The target is a HAD hydrolase family protein from the Terrabacteria group. The site is made mostly of loops, with helices and a little strand alongside.

Target sequence: MSQLKLHNPGRVALLATDVDGVLTDGGMYFGPHGQAMKRFDVKDGYGLKMLQRSGVPVAWITADDSAITRARAEALRIDVVRNGVAEKLEALIQVARQLDCGMDAVVYMGDDLNDLPVCGKVGSFVAVADAVEQVHRVADAVTSAPGGYGAVRQVCEAIIEHNRRFG

Starting binder, a minibinder of 87 residues: SSAADRAAARFRSALAAFSDYSRRNGGNPDDPEEIRLFKAAANAFIELKKKSSDRRLLNKLYFQLKQLAADNGFLELFVEYRDEIYS

This is the structural model for those sequences.
């Protein structure tokens, strides 16, 4: 947990995550009418609540446009949710501007090639343990837990610990 | 200190040279001259970090180097220098 080193030069002011492959294991549960369910980890939910209570807002930025993701976000009172996103970096820049947050104060979690445009553009890009190799090669940090099994919790705890160094 | 000021000037000059070359030549991590210019900027930052205690300046310049590396296809090479730069 405390071994995850963030590379933000100052205080972290935003955690942004993808959903599928980060908050979930990337498994797709299809029924005859499309995606039927997603599995979320309780430890991640608790981590997000702890982070929000510490004063760091949370954003979800996802290509997924399902009611499932919206329902989970509502249950956790996620501060900003951007669904149906094709261009993750552009959406992230817009969220950061809305929150008056510099990109150097952002931690972004990703797992796959569509997250690559964010790499190098935020204070810390954190790959989940089971992210694709291309993402691992350029990530600032890598979680020990895979997506959907506590990876987000690890980053939440790392942000809280990181911010203690800045007051 | 004047040593830190000179190191910052050298870094800014090296960063500008990399940025200007990359803008003219399209950001190519297989171009030997572009590689040389990036390495010069990265090494100049390492020297600046040895001579400056100005955390705000170091943080600003670190992020500028990282962003330019990402913009020009040099992020993998930046990562090779990161442990020296950040530590």
């Amino acid at each position: 947990m405390s071994q995850l080193k963030l590379h933000n030069p100052g205080r972290v002011a935003l955690l942004a995550t993808d959903v599928d492959g980060v908050l979930t294991d990337g498994g797709m549960y299809f029924g005859p009418h499309g995606q039927a369910m997603k599995r979320f980890d309780v430890k991640d939910g608790y981590g997000l609540k702890m982070l929000q209570r510490s004063g760091v807002p949370v954003a979800w930025i996802t290509a997924d446009d399902s009611a499932i993701t919206r329902a989970r976000a509502e249950a956790l009172r996620i501060d900003v949710v951007r669904n149906g996103v094709a261009e993750k970096l552009e959406a992230l820049i817009q969220v950061a501007r809305q929150l008056d947050c510099g990109m150097d104060a952002v931690v972004y979690m990703g797992d796959d090639l569509n997250d690559l445009p964010v790499c190098g553009k935020v204070g810390s890009f954190v790959a989940v343990a089971d992210a694709v190799e291309q993402v691992h090669r350029v990530a600032d940090a890598v979680t020990s837990a895979p997506g959907g099994y506590g990876a987000v919790r690890q980053v939440c705890e790392a942000i809280i610990e990181h911010n203690r160094r800045f007051g | 200190s004047s040593a830190a000021d000179r190191a910052a000037a050298r870094f800014r000059s090296a960063l500008a040279a990399f940025s200007d070359y990359s803008r003219r030549n399209g950001g190519n991590p297989d171009d030997p001259e572009e590689i040389r210019l990036f390495k010069a900027a990265a090494n100049a930052f390492i020297e600046l970090k040895k001579k400056s205690s100005d955390r705000r300046l170091l943080n600003k310049l670190y992020f500028q180097l990282k962003q330019l590396a990402a913009d020009n296809g040099f992020l993998e090479l930046f990562v090779e220098y990161r442990d020296e730069i950040y530590s």

On the target, the site takes in Lys5 to Gly10, Met103 and Asp104, Cys119 to Ser124, Arg137 to Asp140, and His162. The binder meets it with helices 3 and 4 and the loop at its C-terminus. Each step changes the reference, the best design so far, and is compared with it. All structures and outcomes are computed, and none has been confirmed by experiment.

## Step 1: Position 62

Think of Tyr62→Phe as neutral for predicted binding. The tyrosine, on helix 3, only grazes the target's His7, and phenylalanine holds no steady contact. The binder's Tyr86 also slips off His7. The hydroxyl seems to contribute little, and the reference keeps tyrosine.

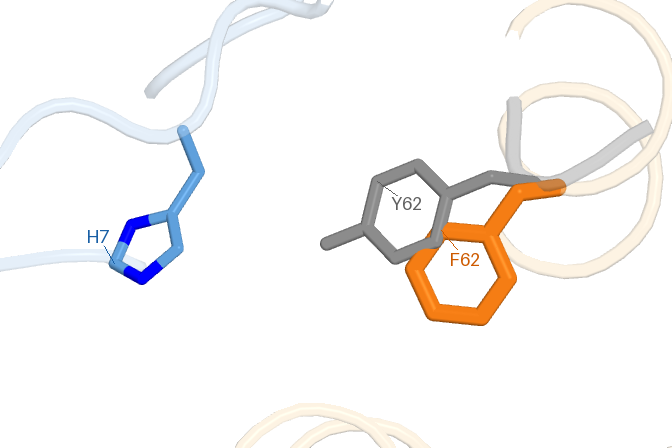
Tyr62→Phe near His7, with the old side chain in gray, the new one in orange and target residues in blue. Dashes in these pictures mark polar contacts in a single prediction; the text goes by what most predictions agree on, which may be fewer bonds.

## Step 2: Position 66

Here we examine Lys66→Arg. Predicted binding is sharply diminished, so lysine stays. From helix 3, it packs on the target's Gly120, hydrogen-bonds to the backbone of Val122 and Gly123, and forms a salt bridge with Asp140. With arginine, the binder cannot be placed confidently. Charge alone is apparently not enough: a broad, flat guanidinium may not fit where the compact amine does.

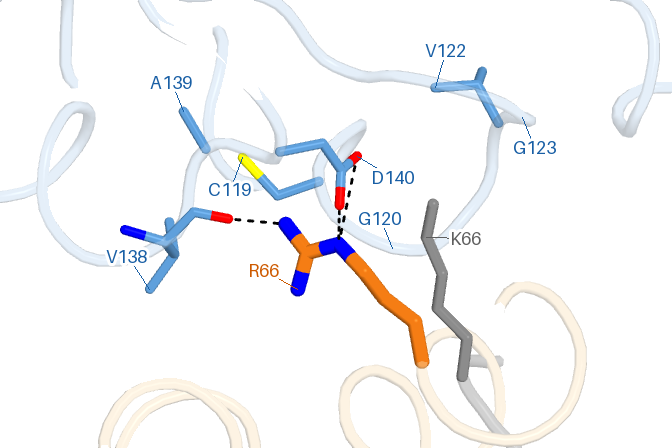
Lys66→Arg with the target's Gly120, Val122, Gly123 and Asp140.

## Step 3: Position 63

If Phe63→Val were made, binding would be expected to suffer. The ring, on helix 3, lies against the target's Met103, Asp104, Lys121 and Val122, whereas valine merely brushes His7, Pro9 and Gly123. The binder shifts, making new contacts with Phe166, His7 and Asn8 but losing its hydrogen bond to Pro9 and some helix 4 packing. Valine is probably too small to seat the helix, and is not kept.

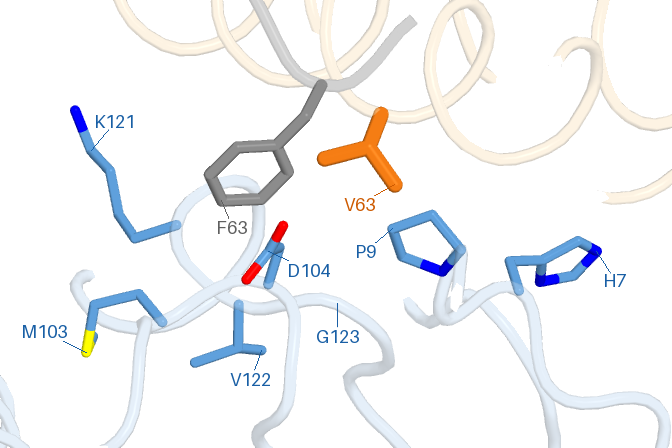
Phe63→Val among the target's Pro9, Met103, Asp104, Lys121 and Val122.

## Step 4: Positions 62 and 63

If Tyr62→Met and Phe63→Val are introduced together, binding is predicted to weaken. Neither new side chain keeps a steady hold on the target. The binder's Tyr86 gains a hydrogen bond to the target's Asp140, but its Arg82 loses the salt bridge there and the packing on His7. Methionine does not appear to make up for the missing ring, and the reference stands.

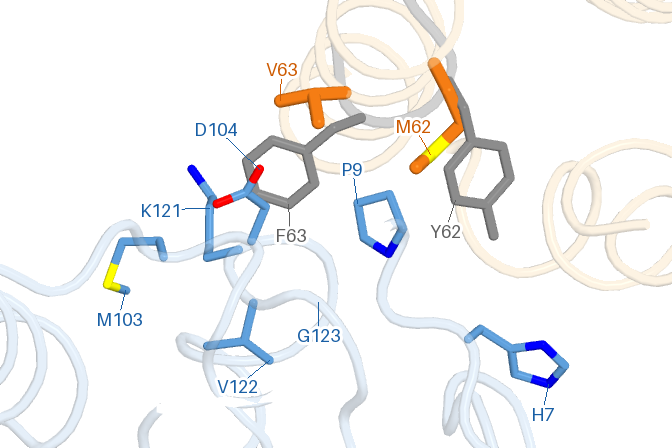
Tyr62→Met and Phe63→Val with the target's His7, Pro9, Met103 and Val122.

## Step 5: Position 75

Think of Leu75→Ile as a predicted downgrade. Leucine, on helix 4, covers the target's Cys119, Gly120 and Val138, but isoleucine reaches only Val138. Despite some new packing along helix 3, the binder also loses contact with Met103 and its salt bridge to Arg137. Branching closer to the backbone probably gives the wrong shape for this patch, so leucine remains.

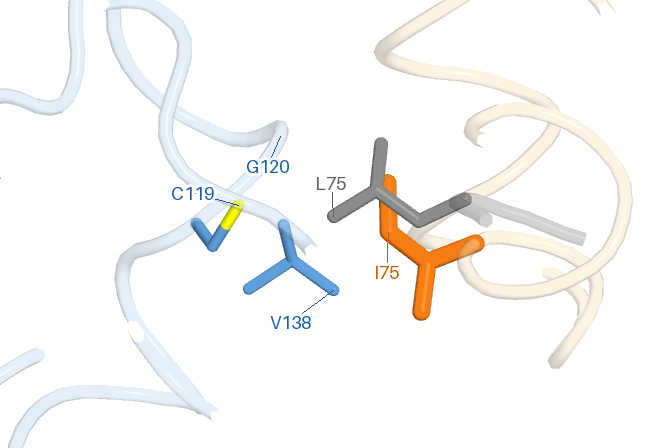
Leu75→Ile beside the target's Cys119, Gly120 and Val138.

## Step 6: Position 76

Next comes Glu76→Ser, which diminishes computed binding and is set aside. Glutamate, on helix 4, pairs with the target's Arg137 and packs on Val138. Serine, short and uncharged, does neither, which plausibly explains the drop. The binder's Asn59 also loses its hydrogen bond to the target's Pro9.

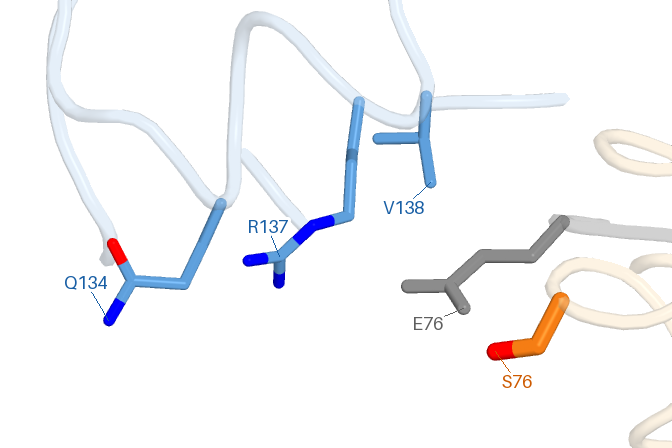
Glu76→Ser near the target's Gln134, Arg137 and Val138.

## Step 7: Positions 63 and 82

Were Phe63→Arg and Arg82→Tyr made, predicted binding would be badly compromised. No reliable pose emerges. The first puts a charge where the ring packed. The second replaces a helix 4 arginine that rests on the target's His7, hydrogen-bonds to the Ala139 backbone and pairs with Asp140. Either could be responsible, and neither is kept.

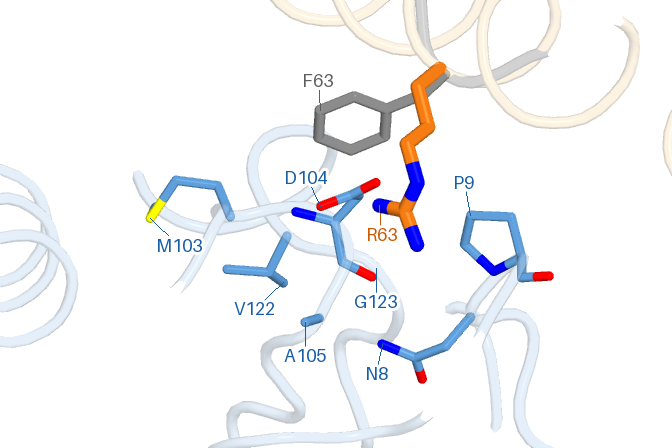
Phe63→Arg, laid onto the earlier design's pose, near the target's Pro9, Met103, Asp104 and Val122.

## Step 8: Positions 75 and 76

If Leu75→Lys and Glu76→Asp are introduced, binding is expected to weaken greatly. The binder's position becomes uncertain. Lysine brings a charge to the largely nonpolar patch at the target's Cys119 and Val138, while aspartate has less reach toward Arg137. The two effects cannot be separated, and the reference is unchanged.

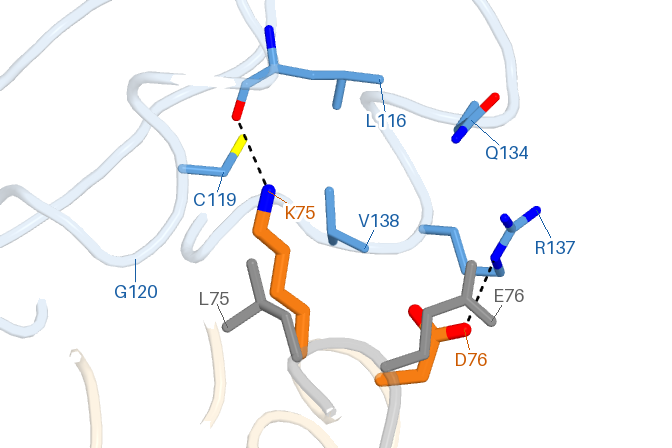
Leu75→Lys and Glu76→Asp with the target's Cys119, Gly120, Arg137 and Val138.

## Step 9: Positions 71 and 76

Think of Asp71→Glu with Glu76→Ala as a downgrade in modelled binding. Asp71, on helix 3, forms a salt bridge with the target's Lys121, which the longer glutamate scarcely meets. Alanine gives up Arg137 and Val138, and the hydrogen bond to Pro9 goes too. This resembles step 6, so the cost of Glu71 itself is unclear. Both changes are dropped.

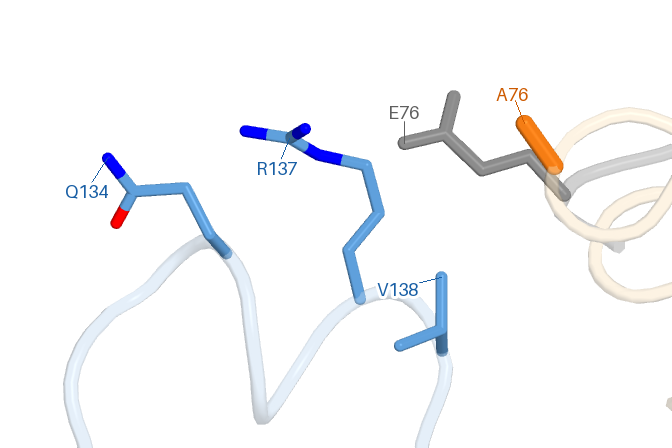
Glu76→Ala near the target's Gln134, Arg137 and Val138.

## Step 10: Positions 66 and 76

Here Lys66→Leu is combined with Glu76→Tyr. Predicted binding falls steeply, and the pair is discarded. There is no trustworthy pose to inspect, but leucine cannot supply lysine's hydrogen bonds or its charge, and tyrosine cannot form a salt bridge with the target's Arg137. Both losses may contribute.

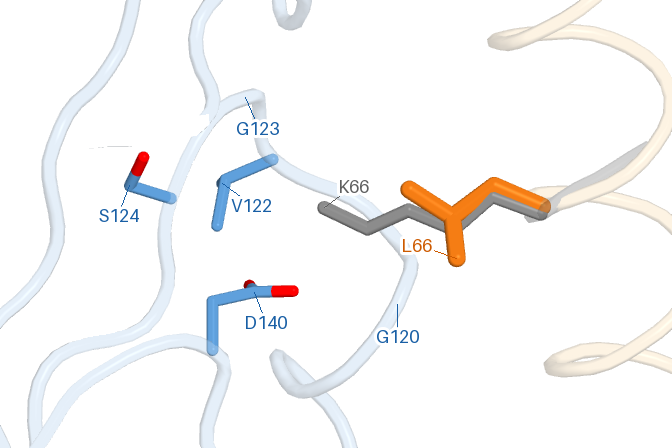
Lys66→Leu, laid onto the earlier design's pose, with the target's Gly120, Val122, Gly123 and Asp140.

## Step 11: Positions 76 and 79

If Glu76→Tyr and Val79→Tyr were made, modelled binding would be much poorer. Tyr76 finds no steady partner, and Tyr79, on helix 4, lies on the target's Asp140 where valine lay on Val138. The binder's Leu75 comes off Val138 and its Arg82 stops packing on Asp140, although Tyr86 gains Pro9. The rings may be too bulky for the helix to settle, and neither is retained.

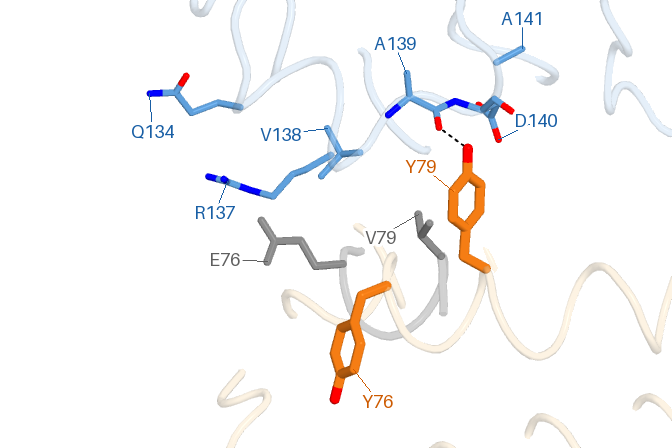
Glu76→Tyr and Val79→Tyr along the target's Arg137, Val138, Ala139 and Asp140.

## Step 12: Position 79

If Val79→Leu is introduced, binding is predicted to improve greatly. Leucine packs on the target's Val138, as valine did, and the binder's Tyr86 gains contact with Pro9. So modest a difference in contacts hardly explains the gain. Leucine may fill the space more snugly, and it generally suits a helix better than valine. This design becomes the reference.

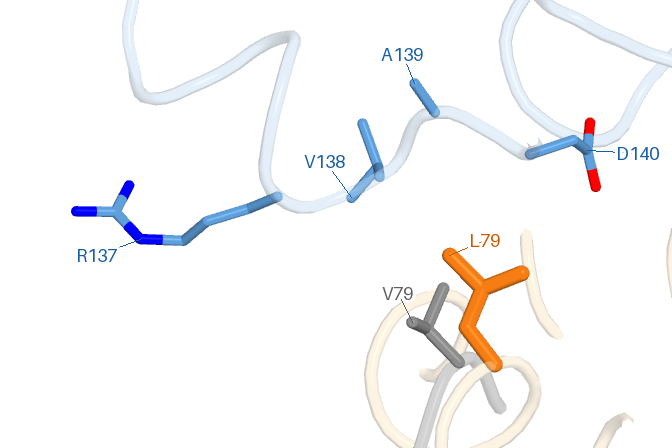
Val79→Leu beside the target's Arg137, Val138, Ala139 and Asp140.

## Step 13: Position 67

Think of Gln67→Val as making little difference to predicted binding. Glutamine, on helix 3, only skims the target's Gly120 and Lys121, while valine packs on Lys121. The added contact brings no clear benefit, and glutamine stays.

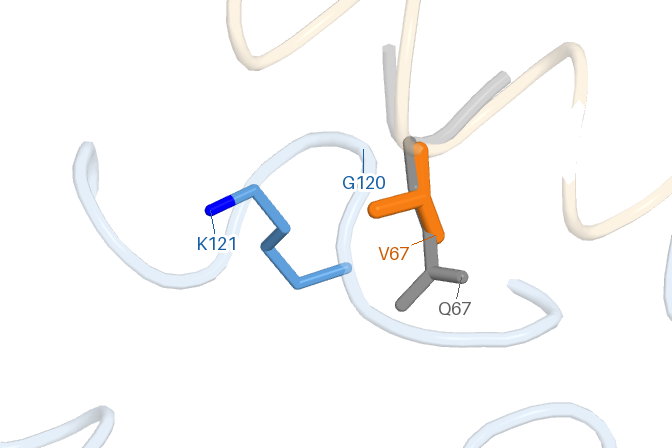
Gln67→Val next to the target's Gly120 and Lys121.

## Step 14: Position 67

Here the change is Gln67→Ser, and computed binding is essentially unaffected. Serine hydrogen-bonds to the target's Lys121, while the binder's Tyr86 leaves Pro9. Polar and nonpolar replacements fare alike, suggesting a tolerant position at the rim of the interface. The reference holds.

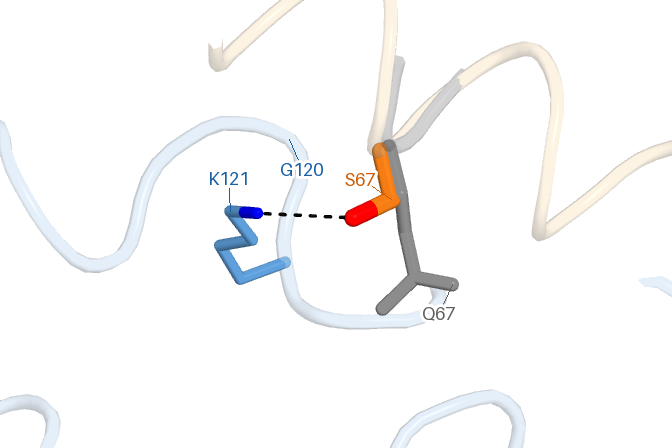
Gln67→Ser next to the target's Gly120 and Lys121.

## Step 15: Positions 59 and 75

With Asn59→Leu and Leu75→Phe, binding would be expected to deteriorate severely. Leu59, on helix 3, packs on the target's His7 and Pro9 but lacks asparagine's hydrogen bond to the Pro9 backbone. Phe75 touches the same residues as leucine. Elsewhere the binder gains contacts with Phe166, Gly123 and the Arg137 backbone, but loses packing on Met103 and Arg137 and a hydrogen bond to His7. The missing polar group or the extra bulk could be the cause, and neither change is adopted.

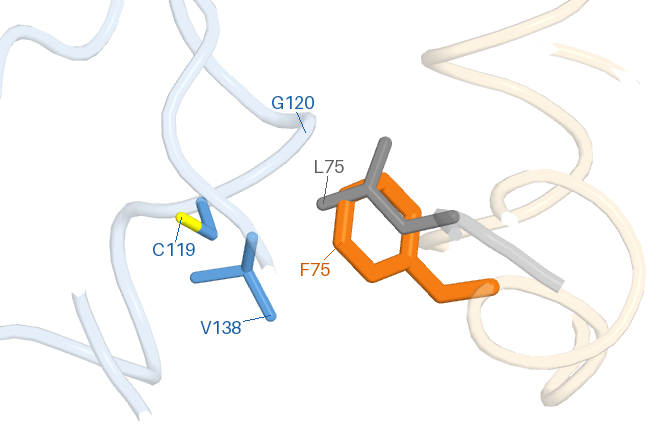
Leu75→Phe against the target's Cys119, Gly120 and Val138.

## Step 16: Positions 10 and 82

If Arg10→Asp and Arg82→Gln are introduced, predicted binding improves, and both enter the reference. Position 10, on helix 1, has no steady target contact either way. In the outgoing reference, Arg82 packs on the target's His7 and hydrogen-bonds to it and to the Asp140 backbone, besides forming the salt bridge. Glutamine keeps the packing and hydrogen-bonds to both residues without a charge. The binder's Tyr86 trades Pro9 for Lys5. This salt bridge seems dispensable, though the gain cannot be assigned to either change alone.

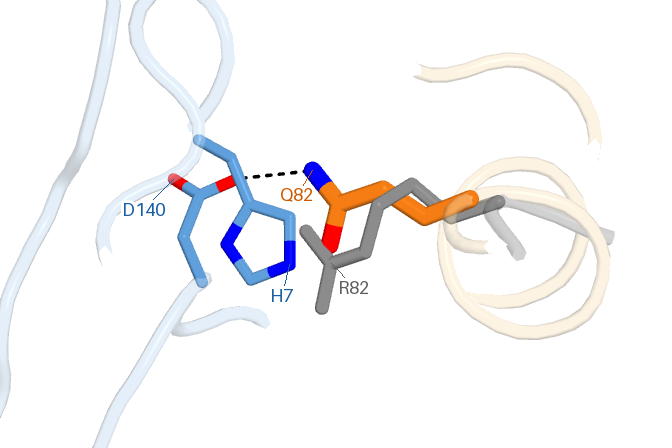
Arg82→Gln with the target's His7 and Asp140.

## Step 17: Position 67

Think of Gln67→Val, now on the new reference, as neutral again for predicted binding. Valine once more replaces a glancing contact with packing on the target's Lys121, to no evident advantage. It is not carried forward.

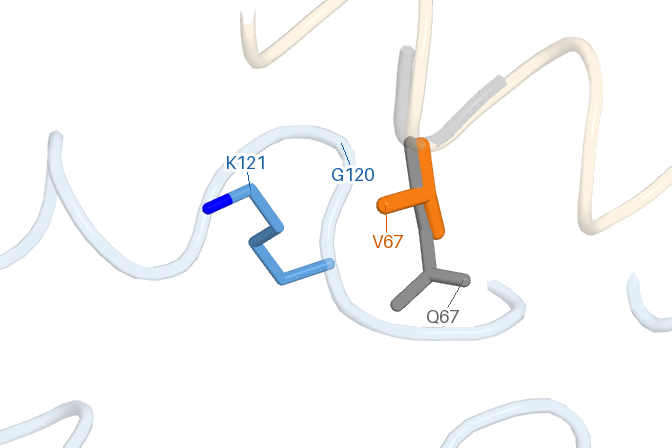
Gln67→Val alongside the target's Gly120 and Lys121.

## Step 18: Positions 34 and 85

Here we examine Glu34→Ala with Ile85→Leu. Predicted binding is enhanced, and both join the reference. Neither position 34, on helix 2, nor position 85, on helix 4, steadily touches the target before or after, so contacts do not explain the result. Alanine and leucine both favor helices, and an effect on the binder's own fold is possible.

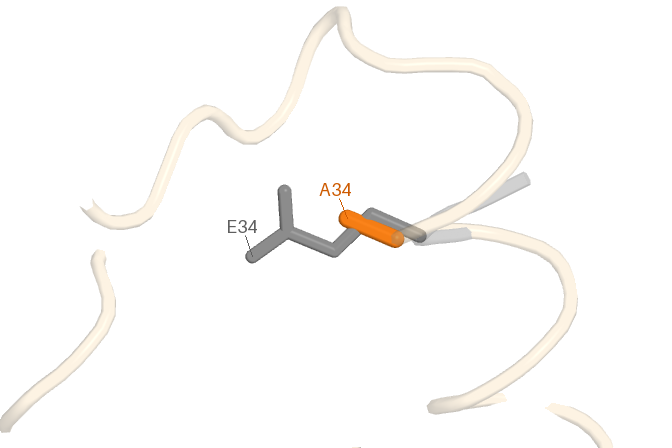
Glu34→Ala, with no target residue close enough to be drawn.

## What the target wants

The best design comes from step 18 and carries Arg10→Asp, Glu34→Ala, Val79→Leu, Arg82→Gln and Ile85→Leu. Its interface is modelled with confidence, and its predicted binding is far better than at the start.

Final binder: SSAADRAAADFRSALAAFSDYSRRNGGNPDDPEAIRLFKAAANAFIELKKKSSDRRLLNKLYFQLKQLAADNGFLELFLEYQDELYS

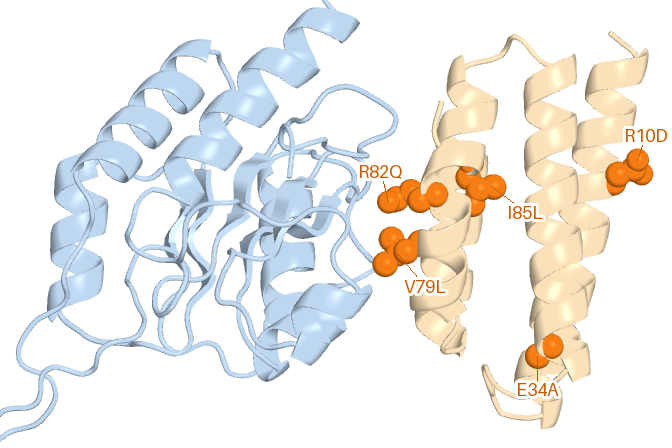
The final complex, with the target in pale blue, the binder in pale orange and side chains that differ from the start as orange spheres.

On the binder's helix 3, the predictions favor a large nonpolar ring at 63, against the target's Met103 and Val122, and specifically lysine at 66, for the Val122 and Gly123 backbone and Asp140. Asn59 and Asp71 hold the target's Pro9 and Lys121, though neither was changed in isolation. Positions 62 and 67 look more forgiving.

On helix 4, they favor leucine at both 75 and 79, around the target's Val138, and glutamate at 76, facing Arg137. Position 82 appears to want hydrogen bonds to the target's His7 and Asp140, for which neutral glutamine serves. Beyond the helix, the binder's Tyr86 rests on the target's Lys5, His7 and Asn8.

The predictions argue against shrinking position 63, replacing Lys66 or Glu76, and putting isoleucine at 75. Combinations with a charge at 63 or 75, or a ring at 75 or 79, also fare poorly. Throughout, this site seems to reward side chains of the right length and shape more than added bulk or a matching charge alone.